The target is an HTH hxlR-type domain-containing protein from Bacillota.

Target sequence: MQQTEETELFVECPVASVQKVVRGKWSMVILSFLRHKTLRFGALSRKMPMVTQANLTKELRMLESYGLIHREVYPQVPPKVEYSLTEMGHKFMPVLDALETFASTYESENEKVVNP

Starting nanobody, numbered sequentially along the chain: QVQLQESGGGLVQPGSSLRLSCAASGFTFSEYSMHWVRQAPGKGPEWVSSILYLFGLTNYATSVKGRFSISRDNPSKTLYLQMNSLRPEDSAVYYCAAENPNDDSDSPFGYTYRGQGTQVTVSS

A model of the two together, with the target as the first chain:
């Protein structure tokens, strides 16, 4: 029997299956901004000036396809588009809180120890 | 009362370095994303660099990547922009801007707070 550890790495892991949800470079940042309130595209674009409008659209569509955000289009001229967290998106927020707490600890400890 | 005060601009030769500072007061500095925006005469504002309150993520416009470095010191409530290898096209008024994370206005180029700016002129 060949190396089973490689085979088990390809077995679906619950944590690995949700990693795709936040794999996008800007996914967690977008979710964090939407935690506070519903935002329109222009507000998100202003908060993330380093992201092109095309790439912001792509990230938002990806998050929508994973069921984490809701996109609402109001038929007016010009069209009004709003983004908000879904119920599942809200359930992700404790994960974000834990990451923020860890990032503070990691940053503090990383200043004391450097391993090239 | 929110205040942002930029400093460190000047007239320098191409290839020189400058360090801009932005002193902030009147808000909880660590909770705000901070940005540098520049505006040359006759042109619209151009985003230069950001340091987000989220995870301290930094990013740069393609035109300055590798030459400019943004940083912040939360205890002293100061934002910095280190500008190396300056070019004539970097000449502009540089503004620091603070983005309130709860601002939901639909204005992609309107920041919540912005200073009066500091002039950087790169000329031989």
């Amino acid at each position: 029997m060949q190396q089973t550890e490689e085979t088990e790495l390809f077995v679906e892991c619950p944590v690995a299956s949700v990693q795709k949800v936040v794999r996008g470079k800007w996914s967690m940042v977008i979710l964090s901004f939407l935690r506070h309130k519903t935002l329109r595209f222009g507000a998100l674009s202003r908060k993330m000036p380093m992201v092109t409008q095309a790439n912001l659209t792509k990230e938002l569509r990806m998050l929508e396809s994973y069921g984490l955000i809701h996109r609402e289009v109001y038929p007016q001229v010009p069209p009004k588009v709003e983004y908000s967290l879904t119920e599942m998106g809200h359930k992700f927020m404790p994960v974000l809180d834990a990451l923020e707490t860890f990032a503070s600890t990691y940053e503090s400890e990383n200043e004391k120890v450097v391993n090239p | 009362q929110v205040q942002l005060q930029e400093s460190g601009g000047g007239l320098v030769q191409p290839g020189s370095s400058l360090r801009l500072s932005c002193a902030a007061s009147g808000f909880t500095f660590s909770e705000y994303s901070m940005h540098w925006v520049r505006q040359a005469p006759g042109k619209g504002p151009e985003w230069v660099s950001s340091i987000l309150y989220l995870f301290g993520l930094t990013n740069y416009a393609t035109s300055v990547k590798g030459r400019f470095s943004i940083s912040r010191d939360n205890p002293s409530k100061t934002l910095y922009l280190q500008m190396n290898s300056l070019r004539p096209e970097d000449s502009a008024v540089y503004y620091c801007a603070a983005e309130n994370p709860n601002d939901d206005s639909d204005s992609p180029f309107g920041y919540t707070y912005r200073g009066q700016g500091t002039q950087v002129t790169v000329s031989s």

All structures and outcomes here were computed by a predictive model, not measured.

## Design 1: positions 52 and 111

The first design changed the binder's L to W at position 52 and Y to W at position 111. L52 had rested against target M50, and Y111 against target R46. Compared with the starting nanobody, the pair produced looser predicted binding, so the start remained the running best. No reliable binding arrangement emerged, though the larger rings may have been hard to accommodate.

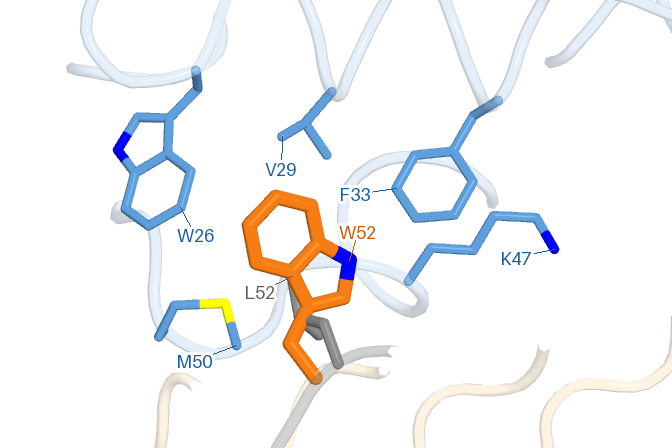
L to W at position 52 (old side chain gray, new orange), with target W26, V29, F33, K47 and M50 in blue. Dashes in these pictures mark polar contacts in a single prediction; only those that persist from model to model count as bonds in the text.

## Design 2: positions 99 and 106

Two acids in the binder's CDR3 loop changed length: E to D at position 99 and D to E at position 106. E99 had formed salt bridges with target R46 and K47, while D106 touched target R40 and hydrogen-bonded to the G42 backbone. The model expected binding to rise sharply, and both substitutions were carried forward.

The shorter D99 kept its bridges. E106 kept the backbone bond, packed against target G42 and A43, and gained a salt bridge with R40. Its extra carbon plausibly brought the charges within reach, although either substitution could have driven the gain.

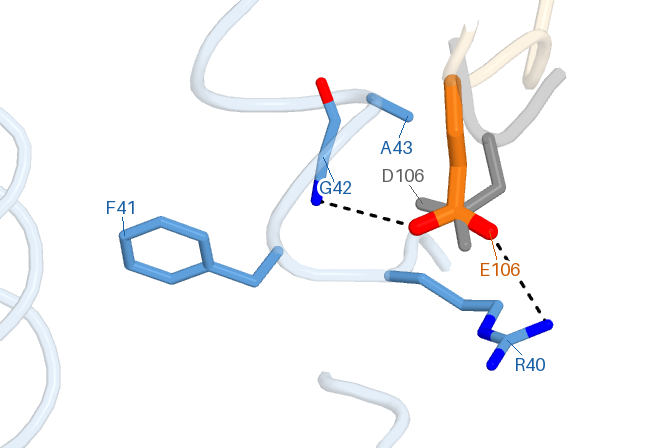
D to E at position 106, with target R40, G42 and A43.

## Design 3: positions 55 and 104

Next came F to S at position 55, which had grazed target E100, and D to P at position 104, which had a salt bridge with target K37. The predicted advantage went to the running best by a wide margin. The variant could not be placed with confidence. Proline removes the charge and restricts the backbone, while serine gives up a large nonpolar surface, and either might have mattered.

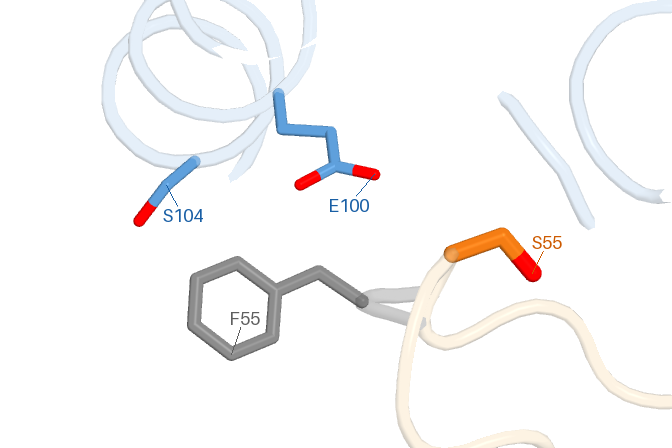
F to S at position 55, overlaid on the earlier design's pose, with target E100 and S104.

## Design 4: positions 52 and 104

Consider L to I at position 52 with D to R at position 104. L52 had lightly brushed target V29, K47 and M50, and D104 had paired with target K37. Predicted binding worsened greatly, leaving no trustworthy structure. Repulsion between arginine and the target's lysine is a reasonable guess, though isoleucine's branching may also have contributed.

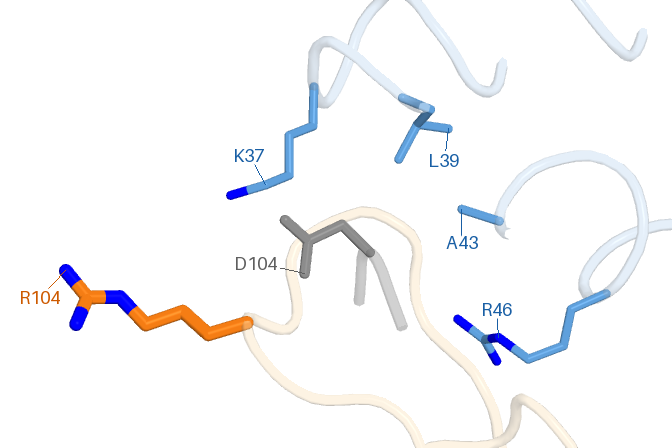
D to R at position 104, overlaid on the earlier design's pose, with target K37, L39, A43 and R46.

## Design 5: positions 50 and 105

This design combined S to D at position 50, on the fringe of target P49 and M50, with S to G at position 105, whose backbone had bonded to target R46. It produced much looser modelled binding than the running best, and its placement was uncertain. A charge beside nonpolar residues could have been costly, as could a floppier loop.

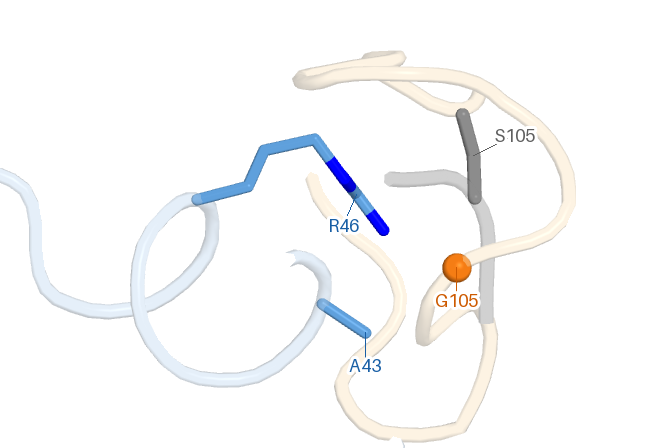
S to G at position 105, overlaid on the earlier design's pose, with target A43 and R46.

## Design 6: positions 59 and 107

The substitutions were N to F at position 59, which had lain against target M50, and S to E at position 107, which had only skimmed target R46. Binding was expected to rise, and this became the running best.

F59 reached target W26 as well as M50, and binder F55 picked up target M28. E107 stayed peripheral. The contacts point to aromatic packing on a nonpolar patch, although added negative charge may have helped too.

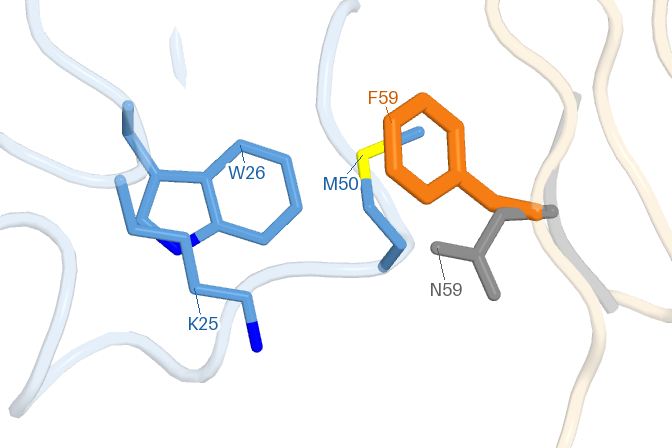
N to F at position 59, with target K25, W26 and M50.

## Design 7: positions 54 and 102

Here L to Q at position 54 accompanied N to D at position 102. L54 had packed against target S32, while N102 sat at the edge of target H36, K37 and K47. The prediction was roughly a tie, and the running best stayed.

Q54 hydrogen-bonded to target S32 and touched F33, while D102 remained marginal. The new bond may only have repaid the cost of pulling a polar group out of water.

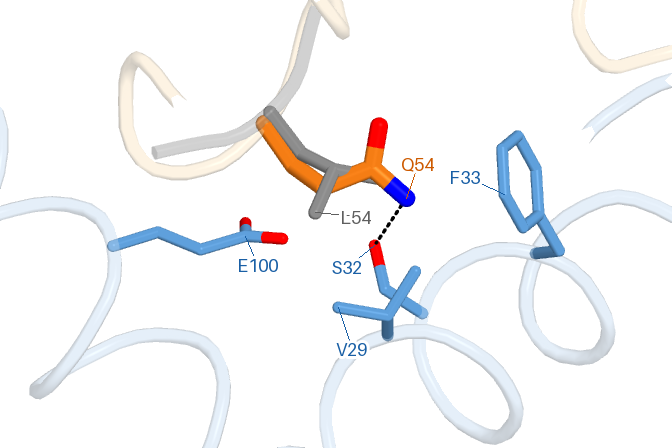
L to Q at position 54, with target V29, S32 and F33.

## Design 8: positions 54 and 106

Take L to V at position 54, beside target S32, and E to L at position 106, which had bridged to target R40 and bonded to the G42 backbone. These left predicted binding about the same, and neither was kept.

V54 touched target V29 and S32, and binder L52 gained target M50. L106 lost the polar bonds but packed against target R40, G42 and A43. Packing may have compensated, suggesting that the R40 salt bridge was dispensable.

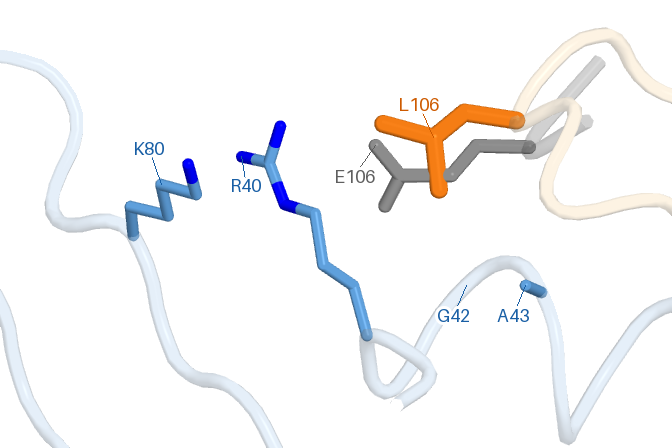
E to L at position 106, with target R40, G42 and A43.

## Design 9: positions 59 and 105

This design made F to S at position 59, which had covered target W26 and M50, and S to F at position 105, a backbone partner of target R46. Computed binding was far looser than for the running best, with no dependable pose. Losing the ring at 59 probably cost packing, and adding one at 105 may have crowded the loop.

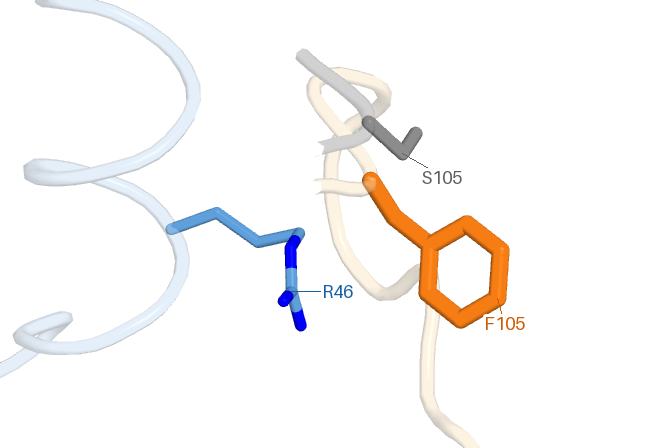
S to F at position 105, with target R46.

## Design 10: positions 53 and 111

Two binder tyrosines changed: Y to F at position 53 and Y to R at position 111. Y53 had packed against target F33 and H36, hydrogen-bonding to H36 and the S32 backbone. Y111 had lain against target R46 and bonded to its backbone. The model expected binding to fall.

F53 kept the packing without the bonds, and R111 found no stable partner, perhaps repelled by target R46. The links from binder P101 to target K47 and from binder D104 to target K37 also lost their hydrogen bond and salt bridge, respectively.

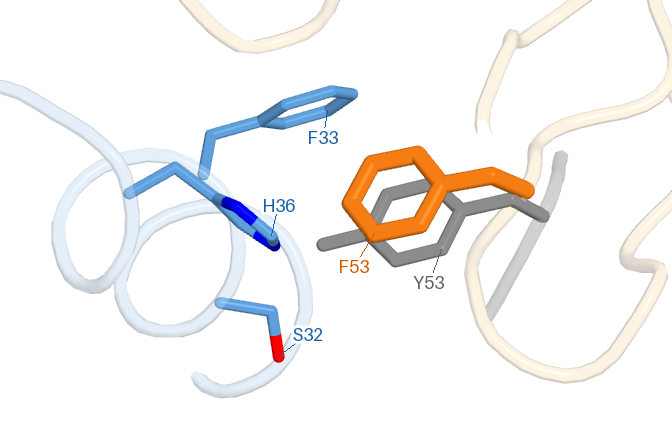
Y to F at position 53, with target S32, F33 and H36.

## Design 11: positions 53 and 103

Y to W at position 53 replaced the tyrosine contacting target S32, F33 and H36. D to F at position 103 replaced an acid that bridged to target R46 and made backbone bonds to R46 and K47. The running best held a large predicted advantage.

W53 touched target S32 and F33 without hydrogen bonds, and F103 kept only the bond to K47. Binder D99 also lost its bridge to target R46, though D104 gained one. A disturbed grip on that arginine may explain part of the drop.

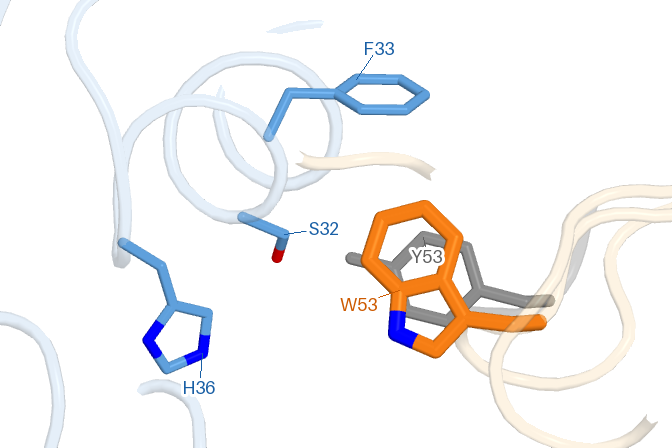
Y to W at position 53, with target S32, F33 and H36.

## Design 12: positions 99 and 111

Now consider D to S at position 99 and Y to A at position 111. Both old residues had held target R46, and D99 also paired with target K47. Modelled binding worsened severely, and no convincing complex formed. Removing charge and packing together probably left the arginine poorly supported.

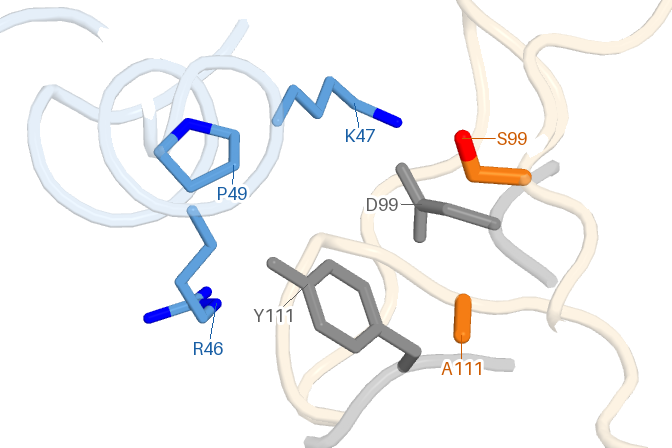
D to S at position 99 and Y to A at position 111, with target R46, K47 and P49.

## Design 13: positions 59 and 103

This design paired F to N at position 59, which had contacted target W26 and M50, with D to S at position 103, which had engaged target R46 and K47. It produced much looser predicted binding than the running best.

N59 reached only target M50. S103 kept the backbone bond to target K47 but offered R46 a hydrogen bond in place of a salt bridge, and binder Y111 let go of R46. Both patches were probably weakened.

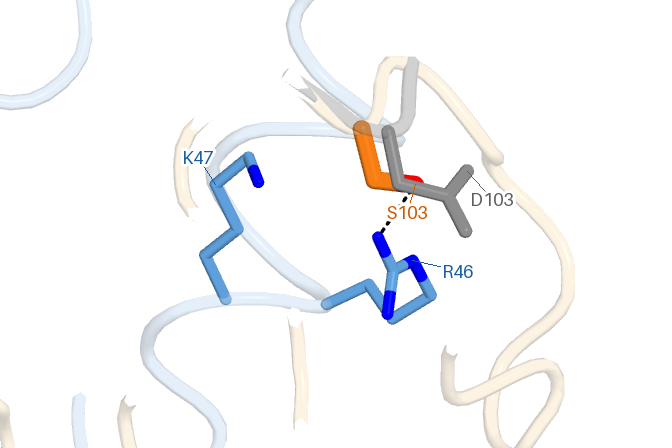
D to S at position 103, with target R46 and K47.

## Design 14: positions 33 and 103

S to M at position 33 altered a binder residue in faint contact with target F33, and D to Q at position 103 altered the partner of target R46 and K47. Binding was expected to fall steeply.

Binder M33 packed against target F33, but the nanobody shifted and Q103 kept only its backbone bond to target K47. Every replacement of D103 lost its salt bridge and fared badly, which suggests the charge mattered, although none was tested alone.

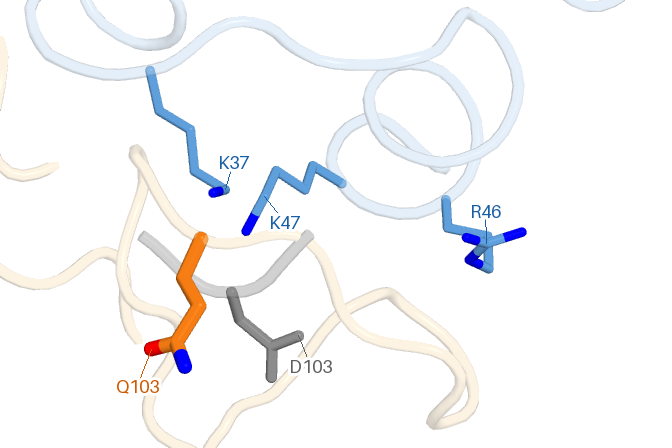
D to Q at position 103, with target K37, R46 and K47.

## Design 15: positions 99 and 101

Here D to S at position 99 came with P to G at position 101. D99 had bridged target R46 and K47, while P101 touched target H36 and made a backbone bond to K47. The prediction strongly favored the running best. The variant's placement was unresolved, so lost charge and a more flexible loop are only possible explanations.

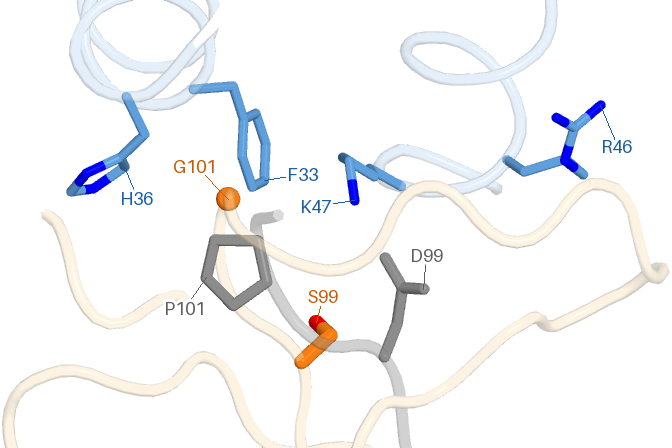
P to G at position 101 and D to S at position 99, with target F33, H36, R46 and K47.

## Design 16: positions 53 and 102

Take Y to L at position 53 and N to Y at position 102. Y53 had engaged target S32, F33 and H36, whereas N102 scarcely reached target H36, K37 and K47. The pair improved predicted binding and became the running best.

L53 merely brushed target E100, but Y102 now packed against target H36. Binder L54 gained target M28 and L96, and binder L52 gained target M50. Possibly the new tyrosine took over at H36 while the smaller leucine let the CDR2 loop settle against the target's helices.

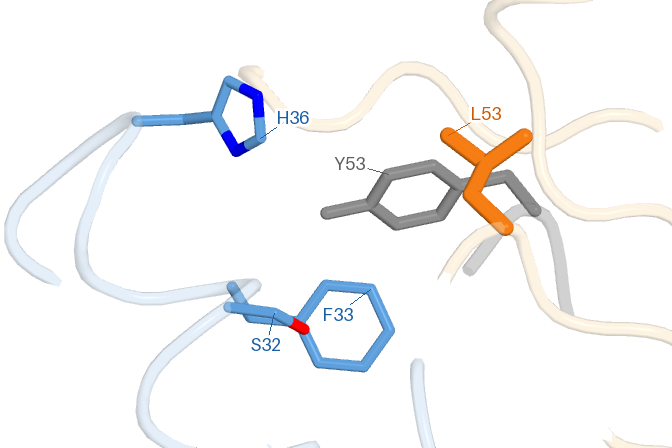
Y to L at position 53, with target S32, F33 and H36.

## What this target wants

Design 16 was the best overall, with far better predicted binding than the start and a confidently modelled interface. It carried L53, F59, D99, Y102, E106 and E107.

Final sequence: QVQLQESGGGLVQPGSSLRLSCAASGFTFSEYSMHWVRQAPGKGPEWVSSILLLFGLTFYATSVKGRFSISRDNPSKTLYLQMNSLRPEDSAVYYCAADNPYDDSEEPFGYTYRGQGTQVTVSS

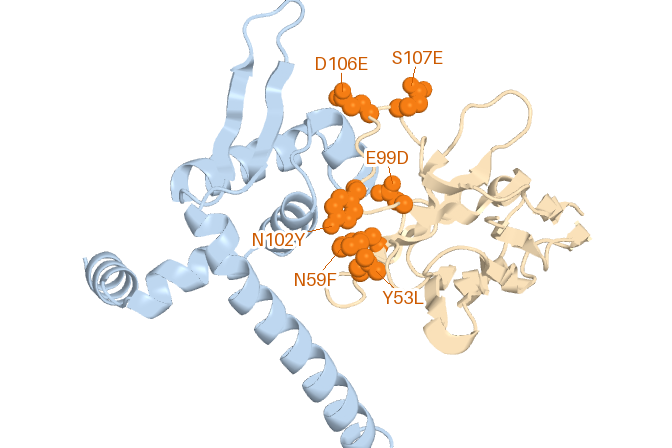
The final complex, with the target pale blue, the binder pale orange and side chains that differ from the start as orange spheres.

The predictions favor an acidic CDR3 against the target's basic patch: binder D99 and D103 at target R46 and K47, and binder D104 at target K37. They also favor keeping binder P101, S105 and Y111, which support that grip through packing and hydrogen bonds.

Elsewhere they favor nonpolar side chains: binder F59 on target W26 and M50, binder L52, L54 and F55 along the helices, and an aromatic ring against target H36. Binder positions 54 and 106 appear more tolerant, accepting glutamine or valine at the former and leucine at the latter.

The predictions argue against removing or reversing the charges at 99, 103 and 104, introducing glycine at 101 or 105, and giving up the ring at 59. Because substitutions always came in pairs, these preferences for individual positions remain inferences.